Side-chain recognition between a minibinder and a bacterial Nudix hydrolase domain

The target was a bacterial Nudix hydrolase domain-containing protein, with this sequence: MSDKERFKPYAATYLIMEKDGQVLLLRRFNTGYQDGNYSLVAGHLDGGETAKQCIVREAMEEAGIAISLADLAVVHVMHRLSPAREYFDIYLRTEKWNGDIINREPHKCDELKWCRLDSLPDNMLPEVRFALEKVCRNVPYGEFGWPD

The starting design was a minibinder of 94 residues: SLVQGAIRQAEEIQAEFPVFPKKVPEDLSGLMNIAKEALRERDYENAKIQLGVTITVARRAYKKSGDERLKEVEEKARRLLKRVEAIQKIADNN

Computed backbone of the complex, before any changes:
């Protein structure tokens, strides 16, 4: 097969840490994008790592916790269109981790907060809310931000 | 036998598993402990993958902070990865 220039969507991973019907959220701060809104521990795939490796790395870097890849499950994949970028977002879920949750990136996150899945805050990224609602209904795939 | 030698090497790693000082800017002992547990269970593929993540996190943190203790963590994790690869090769051939 020839190597042609092909469209290359971005890929990102999102972590659903679940405990007692709650999910860990983080509030974006000073990032220039969606600041003041809650999201999840997350990051881009930068190449040379699997989605599970990526989210384990991001969990340590952002929240100071260690996760076994064996305790992660992919629970939702979102094909997302934003004004600037097209994404495949991979949502991974775990109920197990080691270490205490701490904010390791206070320059771009000003709060880590447990929120009930049945009472998510109004100020969160709409695509993340959409994904969490799909996960709660065991829907493995969704599309977000596409025109009608 | 080669299998008994691989078991002995895994037991030696368990007895001599690196302890990292908690005062480093980023405490990576949790990641190392996950790799240690995988090795105890003879899940060599998972142990290698967990050590790979530890190496990546340590290297990135070293680049941010310049803290030489993080470089030491990376180097120790790389040495352990090679040992686990050797153990896995023996286990896979039997």
């Amino acid at each position: 097969m020839s190597d042609k220039e092909r469209f290359k969507p971005y890929a990102a991973t999102y972590l659903i840490m679940e405990k007692d019907g709650q999910v860990l959220l983080l509030r974006r701060f000073n990032t220039g994008y969606q600041d003041g809104n809650y999201s999840l521990v997350a990051g881009h795939l930068d190449g040379g790592e699997t989605a599970k490796q990526c989210i384990v790395r991001e969990a340590m870097e952002e929240a100071g916790i260690a996760i076994s890849l064996a305790d992660l499950a992919v629970v939702h994949v979102m094909h997302r269109l934003s004004p600037a970028r097209e994404y495949f977002d991979i949502y991974l879920r775990t109920e197990k981790w080691n270490g205490d949750i701490i904010n390791r990136e206070p320059h771009k996150c000003d709060e880590l907060k447990w929120c009930r899945l049945d009472s998510l805050p109004d100020n969160m990224l709409p695509e993340v809310r959409f994904a969490l609602e799909k996960v709660c209904r065991n829907v493995p795939y969704g599309e977000f931000g596409w025109p009608d | 036998s080669l299998v008994q030698g691989a078991i002995r090497q895994a037991e030696e790693i368990q007895a001599e598993f690196p302890v990292f000082p908690k005062k480093v800017p980023e405490d990576l002992s949790g990641l190392m402990n996950i790799a240690k547990e995988a090795l105890r269970e003879r899940d060599y593929e998972n142990a290698k993958i967990q050590l790979g993540v530890t190496i990546t996190v340590a290297r990135r943190a070293y680049k941010k902070s310049g803290d030489e203790r993080l470089k030491e963590v990376e180097e120790k994790a790389r040495r352990l990865l090679k040992r686990v690869e050797a153990i896995q090769k023996i286990a896979d051939n039997n």

The site centred on a helical stretch of the target bearing K52, Q53, V56, R57, M60 and E61. Beside it ran the target loop of A66, I67 and S68, leading to L69, while other loops brought D46 to E49, R104 and E105 to the margins. The target thus offered a nonpolar patch bordered by charges and backbone groups. All structures and binding effects described here were computed rather than measured.

The binder met this surface with its second and third helices. From helix 2, E26 touched target R104, L28 and L31 lay against target M60, and I34 covered the target loop from A66 to S68. From helix 3, I49, V53 and V57 lined the target helix, Q50 made a hydrogen bond to the backbone of target L69, and R60 formed a salt bridge with target E61. Every substitution was in the binder, and each mutant was made from and compared with the working design, the best up to that point.

E26D+I34L+I49V+Q50R gave what was predicted to be a poorer binder than the starting design. The mutant could not be placed reliably on the target, so its contacts were unknown. Valine shortened the side chain that had reached target Q53 and L69, and arginine put a long, charged group where glutamine had bonded to the target backbone. Either could have hurt, as could the changes facing target R104 and the loop. The starting design was retained.

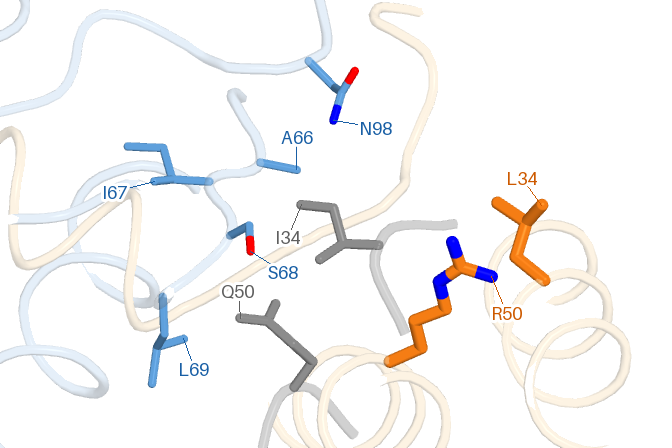
I34L and Q50R, overlaid on the earlier pose near target A66, I67, S68 and L69, with old side chains in gray, new ones in orange and target residues in blue. Only one of the repeated predictions is pictured each time, with dashes for its possible hydrogen bonds; a bond that most other predictions lack is treated as absent in the text.

The binder was altered by G30L+I34M+V57L+R60D, and its modelled grip stayed about the same. Where G30 had only grazed target A66, leucine rested on target M60, A66 and N98. Binder M34 extended its position's reach to target N98, and binder L57 added target E61. Aspartate at binder position 60, however, replaced the salt bridge to target E61 with a close pairing of negative charges. Added packing and poorer electrostatics may have cancelled, and the set was not kept.

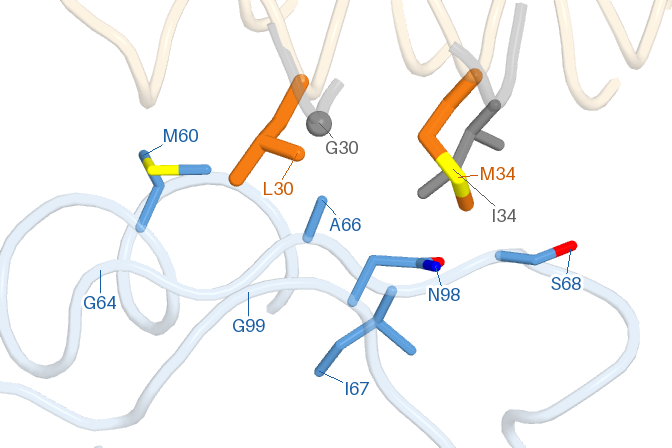
I34M and G30L beside target M60, A66, I67, S68 and N98.

The predicted effect of I49F on binding was strongly positive. Isoleucine at this helix 3 position had touched target Q53 and L69; phenylalanine kept both and also reached K52 and V56. Nearby, binder N46 gained hydrogen bonds to target S68 and the L69 backbone, and binder Q50 now bonded to the backbone of target I67. The broad ring probably filled the nonpolar surface more completely and settled its polar neighbours against the loop. This mutant became the working design.

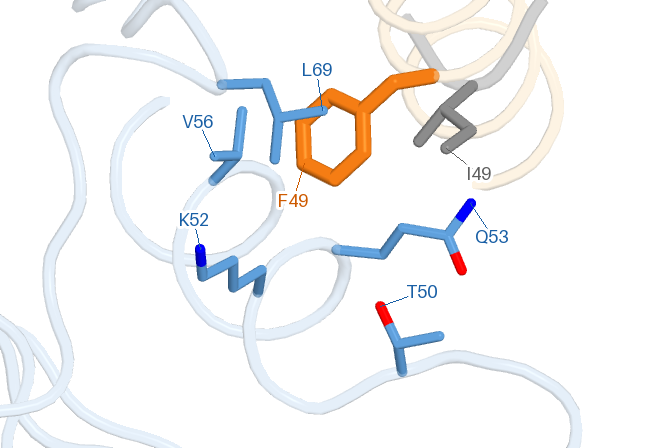
I49F among target T50, K52, Q53, V56 and L69.

Should the binder carry Q50F, the prediction ran, its affinity would fall sharply. The ring lay against target V56, I67 and S68 but could not replace glutamine's hydrogen bond to the I67 backbone. Binder N46 also lost its bonds to target S68 and L69, and binder I34 lost touch with target S68. In these surroundings, the added bulk apparently disturbed the fit along the loop. The mutant was set aside.

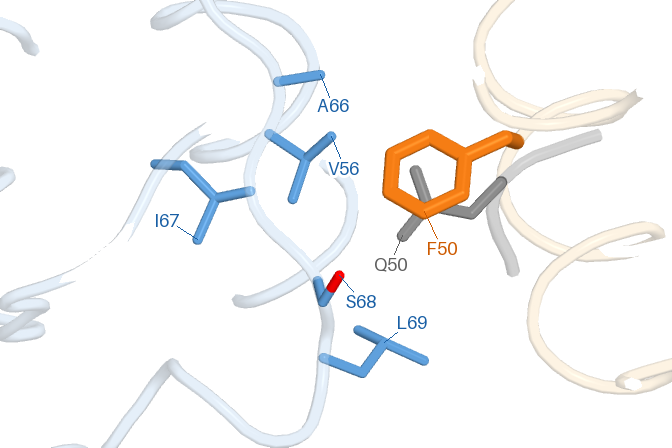
Q50F with target V56, A66, I67, S68 and L69.

When introduced together, E26L+L31Q+N46V+V53E were predicted to impair binding severely. No dependable bound structure emerged. Valine could not supply the side-chain hydrogen bonds of binder N46, glutamine brought polarity to the contact with target M60 and A66, and glutamate put a charge where binder V53 had nestled among target Q53, V56 and R57. Binder E26 had only brushed target R104. Mismatched polarity was a plausible cause, though no substitution was isolated, and none was kept.

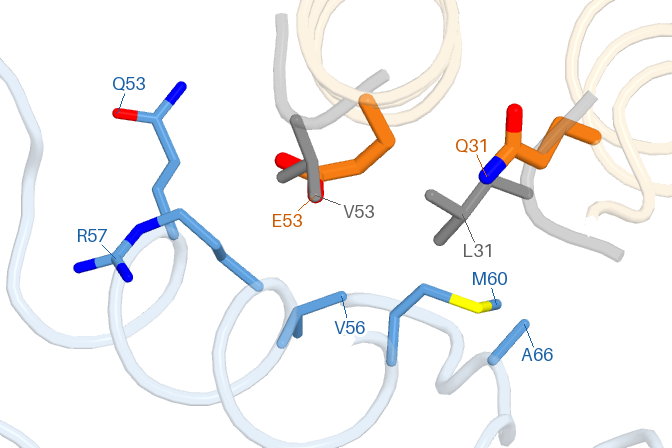
L31Q and V53E, overlaid on the earlier pose near target Q53, V56, R57, M60 and A66.

I34Y yielded a binder expected to be weaker than the working design. Tyrosine preserved isoleucine's contacts with target A66, I67 and S68 and added N98, so the contacts did not explain the decline. Touching more of the target was no guarantee of a better design, and isoleucine stayed.

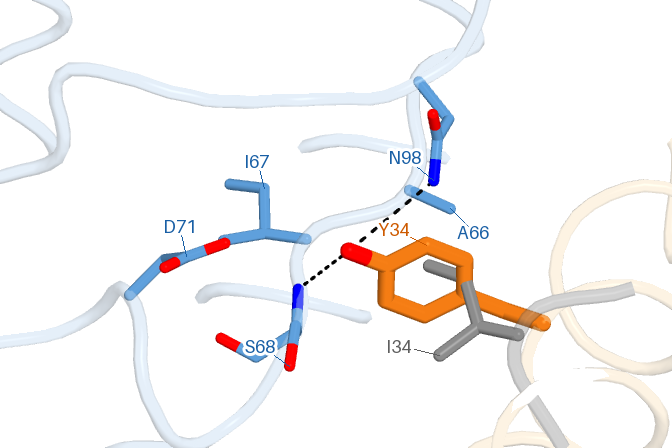
I34Y beside target A66, I67, S68, D71 and N98.

The binder was changed by N46Y+F49Y+V53S+T56W, and its computed hold loosened greatly. Its position on the target became uncertain, leaving only the old contacts as a guide. Large rings replaced binder N46, which had bonded to target S68 and L69, and binder T56, which had touched target R57. Hydroxyl groups arrived at binder positions 49 and 53, both formerly in contact with target V56. Crowding or the cost of burying polar groups could have been responsible. The working design stood.

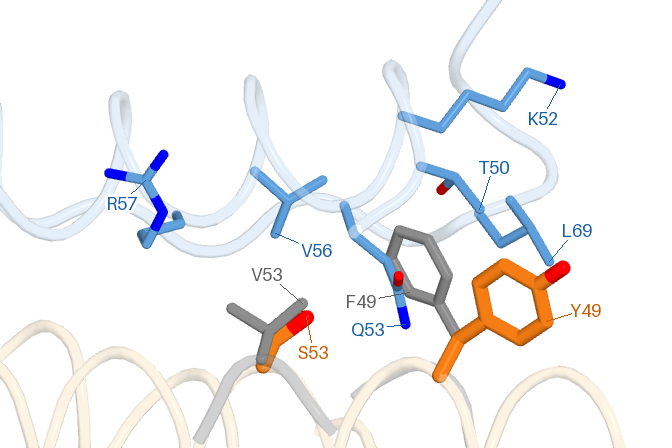
F49Y and V53S, overlaid on the earlier pose near target K52, Q53, V56, R57 and L69.

The computed effect of I34G+Q50F on binding was roughly neutral. Glycine gave up isoleucine's contacts with the target loop, and binder F50, lacking glutamine's hydrogen bond, now covered the same target residues, A66, I67 and S68. Because Q50F alone had been very damaging in this same background, removing the side chain at position 34 evidently offset its cost. The likely reason was that the two binder positions, on neighbouring helices, competed for space over the loop. With no net gain, the pair was not adopted.

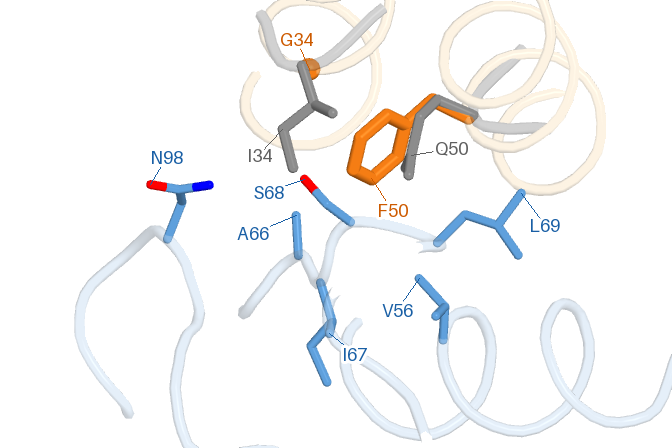
Q50F and I34G with target V56, A66, I67, S68 and L69.

Were the binder to carry K22E+A86E, its affinity was expected to hold steady. Neither position, in helices 2 and 4 respectively, made lasting contact with the target before or after. Extra negative charge seemed to matter little at these sites, and the working design was unchanged.

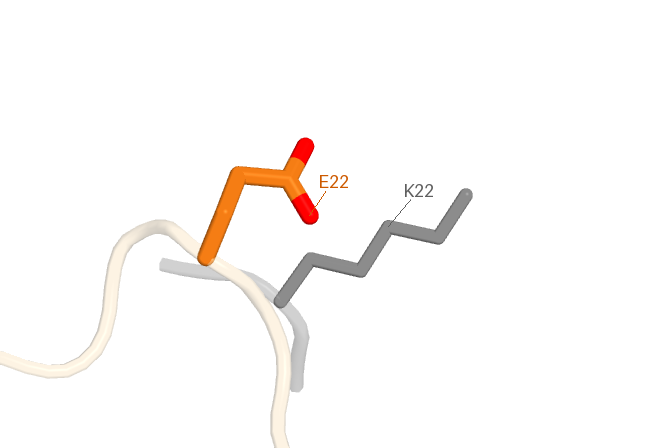
K22E, with no target residue near enough to be drawn.

Introduced into the binder, P25K+N46D greatly improved predicted binding. Aspartate kept asparagine's hydrogen bonds to target S68 and the L69 backbone, while its packing shifted from L69 to S68. A carboxylate is a strong acceptor for hydroxyl and backbone NH groups, which may have suited this spot. Binder position 25 stayed clear of the target, but nearby K23 gained hydrogen bonds with target E61 and R104, despite approaching the latter's positive charge. Removing proline perhaps let that part of helix 2 adjust, although binder L31 and I34 lost some contact with the loop. The credit could not be divided, and both substitutions were carried forward.

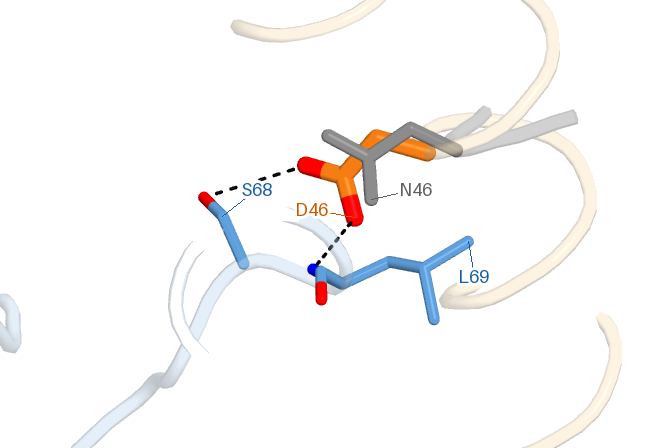
N46D beside target S68 and L69.

I34A+Q50F+K63E+A77L produced a binder predicted to be better than the working design. Alanine withdrew to a glancing contact with target A66, while phenylalanine traded glutamine's hydrogen bond for packing across target V56, A66, I67 and S68. Binder D27 lost its contact with target M60. The result fitted the idea that a small residue at position 34 left room for a ring at 50. Binder positions 63 and 77 remained off the interface, though indirect contributions could not be excluded. All four substitutions entered the working design.

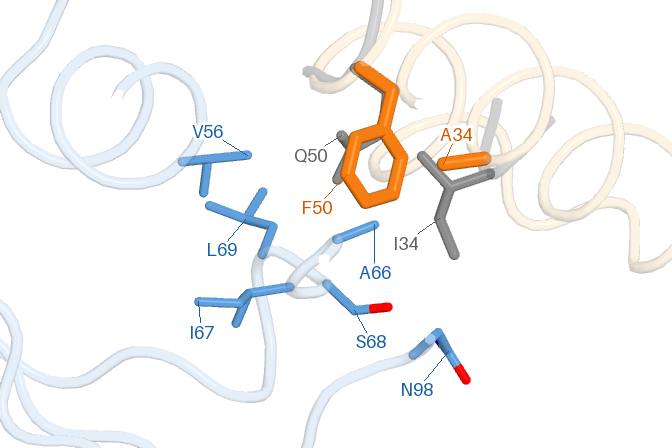
Q50F and I34A with target V56, A66, I67, S68 and L69.

The binder was altered by K23M+D46L+T56W+R60V, and its modelled grip became far weaker. No trustworthy arrangement of the complex was found. Binder K23 had formed a salt bridge with target E105 and hydrogen bonds with target E61 and R104. Binder D46 had held target S68 and L69, and binder R60 had paired with the target's own D46. Nonpolar replacements could not reproduce those side-chain bonds, and tryptophan added bulk near target G48, E49 and R57. Any of these changes might have contributed, and all were discarded.

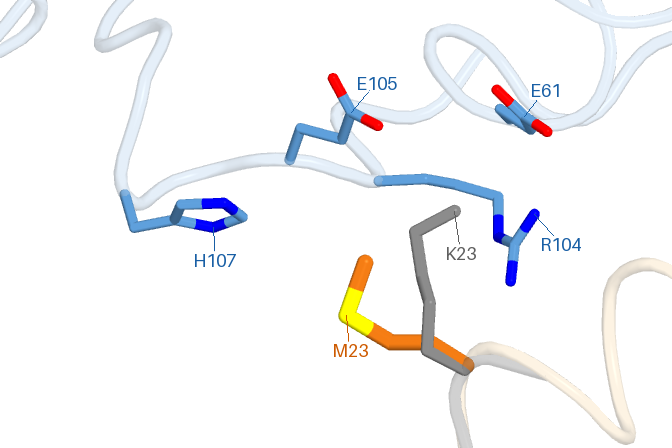
K23M, overlaid on the earlier pose near target E61, R104, E105 and H107.

The predicted effect of L31Q+R59K was strongly negative. Glutamine still touched target M60, as leucine had, and added a hydrogen bond to the backbone of target V56. Lysine lost arginine's bond to the backbone of target G47. Elsewhere, binder V53 parted from target V56, binder D27 stopped packing against target E61, and the binder's K23 backbone lost its bond to target R104. Burying an amide may have cost more than its new bond repaid, or arginine's reach may have been needed. Neither substitution was kept.

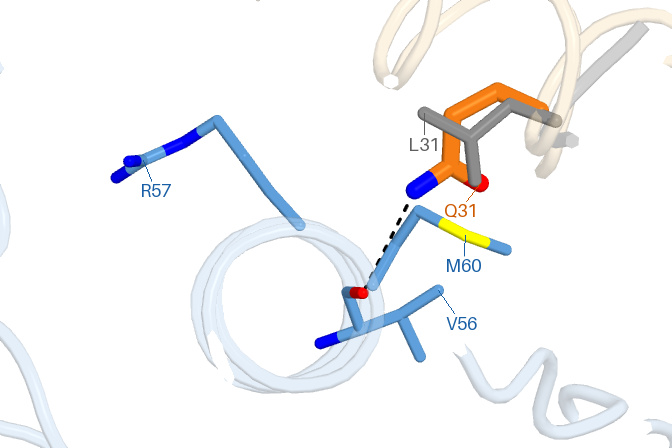
L31Q near target V56, R57 and M60.

If the binder carried L31V, its computed affinity remained about level. Valine maintained the contact with target M60, suggesting that a smaller nonpolar group sufficed, and binder T56 came to rest against target R57. The bond from the binder's K23 backbone to target R104 vanished here too, so that loss alone was unlikely to explain the preceding result. Leucine was retained.

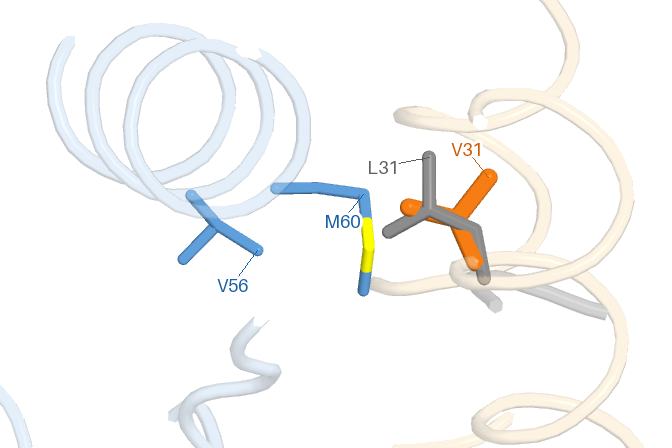
L31V near target V56 and M60.

When placed in the binder, K25P+F49Y+F50Q+E85K markedly impaired predicted binding. Tyrosine found a hydrogen bond to target T50, and glutamine recovered the bond to the backbone of target I67, but neither touched target V56 as both phenylalanines had. Uncovering that nonpolar residue probably outweighed the new bonds. Binder positions 25 and 85 made no sustained contact, although the returning proline could have acted indirectly. The mutant was rejected.

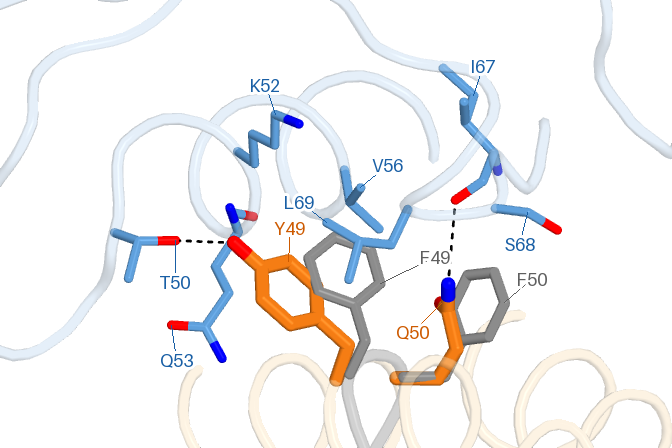
F49Y and F50Q among target T50, K52, Q53, V56, I67 and L69.

D27V+L31M+F49V+G52Q gave a poorer predicted binder than the working design. Binder V49 reached only target L69, abandoning K52, Q53 and V56. Binder V27 removed a like-charge pairing with target E61 but also a salt bridge to target R104, and binder K23 lost its hydrogen bonds to both. Binder M31 still met target M60. A new hydrogen bond from binder Q52 to target Q53 and a salt bridge from binder R60 to target E49 apparently failed to compensate, and the set was dropped.

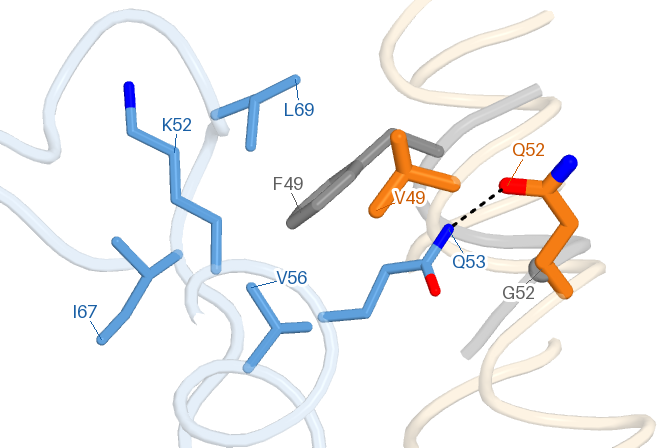
F49V and G52Q with target K52, Q53, V56, I67 and L69.

The binder was modified by D67N, and its expected hold on the target was much as before. This binder loop residue had no persistent target contact as either acid or amide, consistent with its charge mattering little. Aspartate stayed.

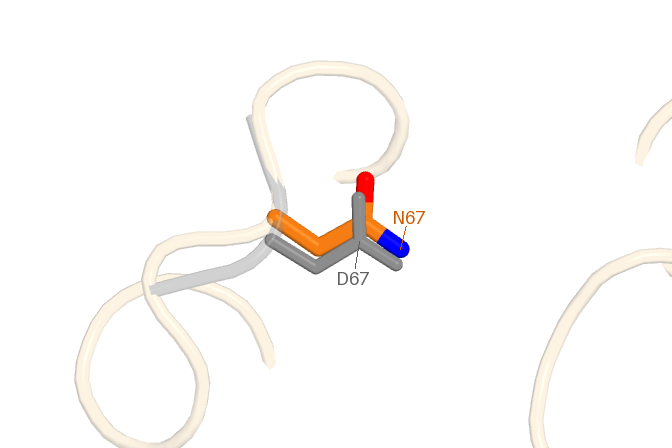
D67N, with no target residue close enough to appear.

The best design overall carried P25K+I34A+N46D+I49F+Q50F+K63E+A77L. It was predicted to bind far better than the starting design, and its interface was modelled with confidence.

Its sequence was: SLVQGAIRQAEEIQAEFPVFPKKVKEDLSGLMNAAKEALRERDYEDAKFFLGVTITVARRAYEKSGDERLKEVEEKLRRLLKRVEAIQKIADNN

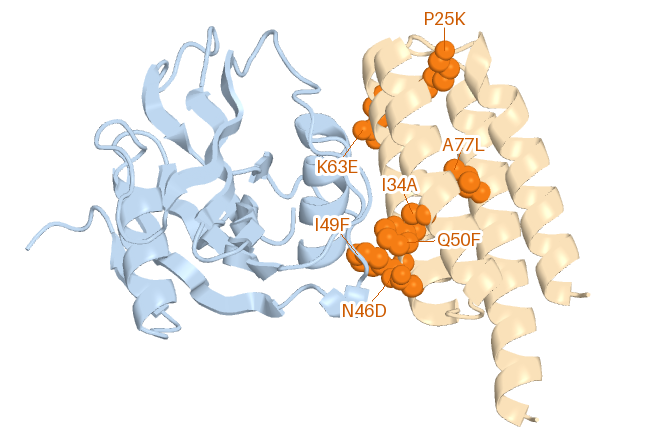
The whole final complex, with the target in pale blue, the binder in pale orange and side chains that differ from the start as orange spheres.

The predictions favored, above all, nonpolar cover for target V56 and its surroundings, supplied by binder F49, F50 and V53 on helix 3. Phenylalanine at 49 had the clearest support, having produced a large gain alone. Phenylalanine at 50 was accommodated only in mutants with alanine or glycine at 34. Beside this core, the favored design placed a small hydrogen-bond acceptor, binder D46, against target S68 and the L69 backbone, and an aliphatic residue at binder position 31 against target M60, where leucine and valine served about equally.

Around the rim, the favored design paired binder K23 with target E105, binder E26 and D27 with target R104, binder R59 with the backbone of target G47, and binder R60 with target D46, although none of these was tested alone. The predictions argued against tyrosine at binder position 34 and against combining I34 with F50. They also disfavored combinations that shrank position 49, put polar groups at 31, 49 or 53, or replaced the acceptor at 46 with a hydrophobic or aromatic side chain.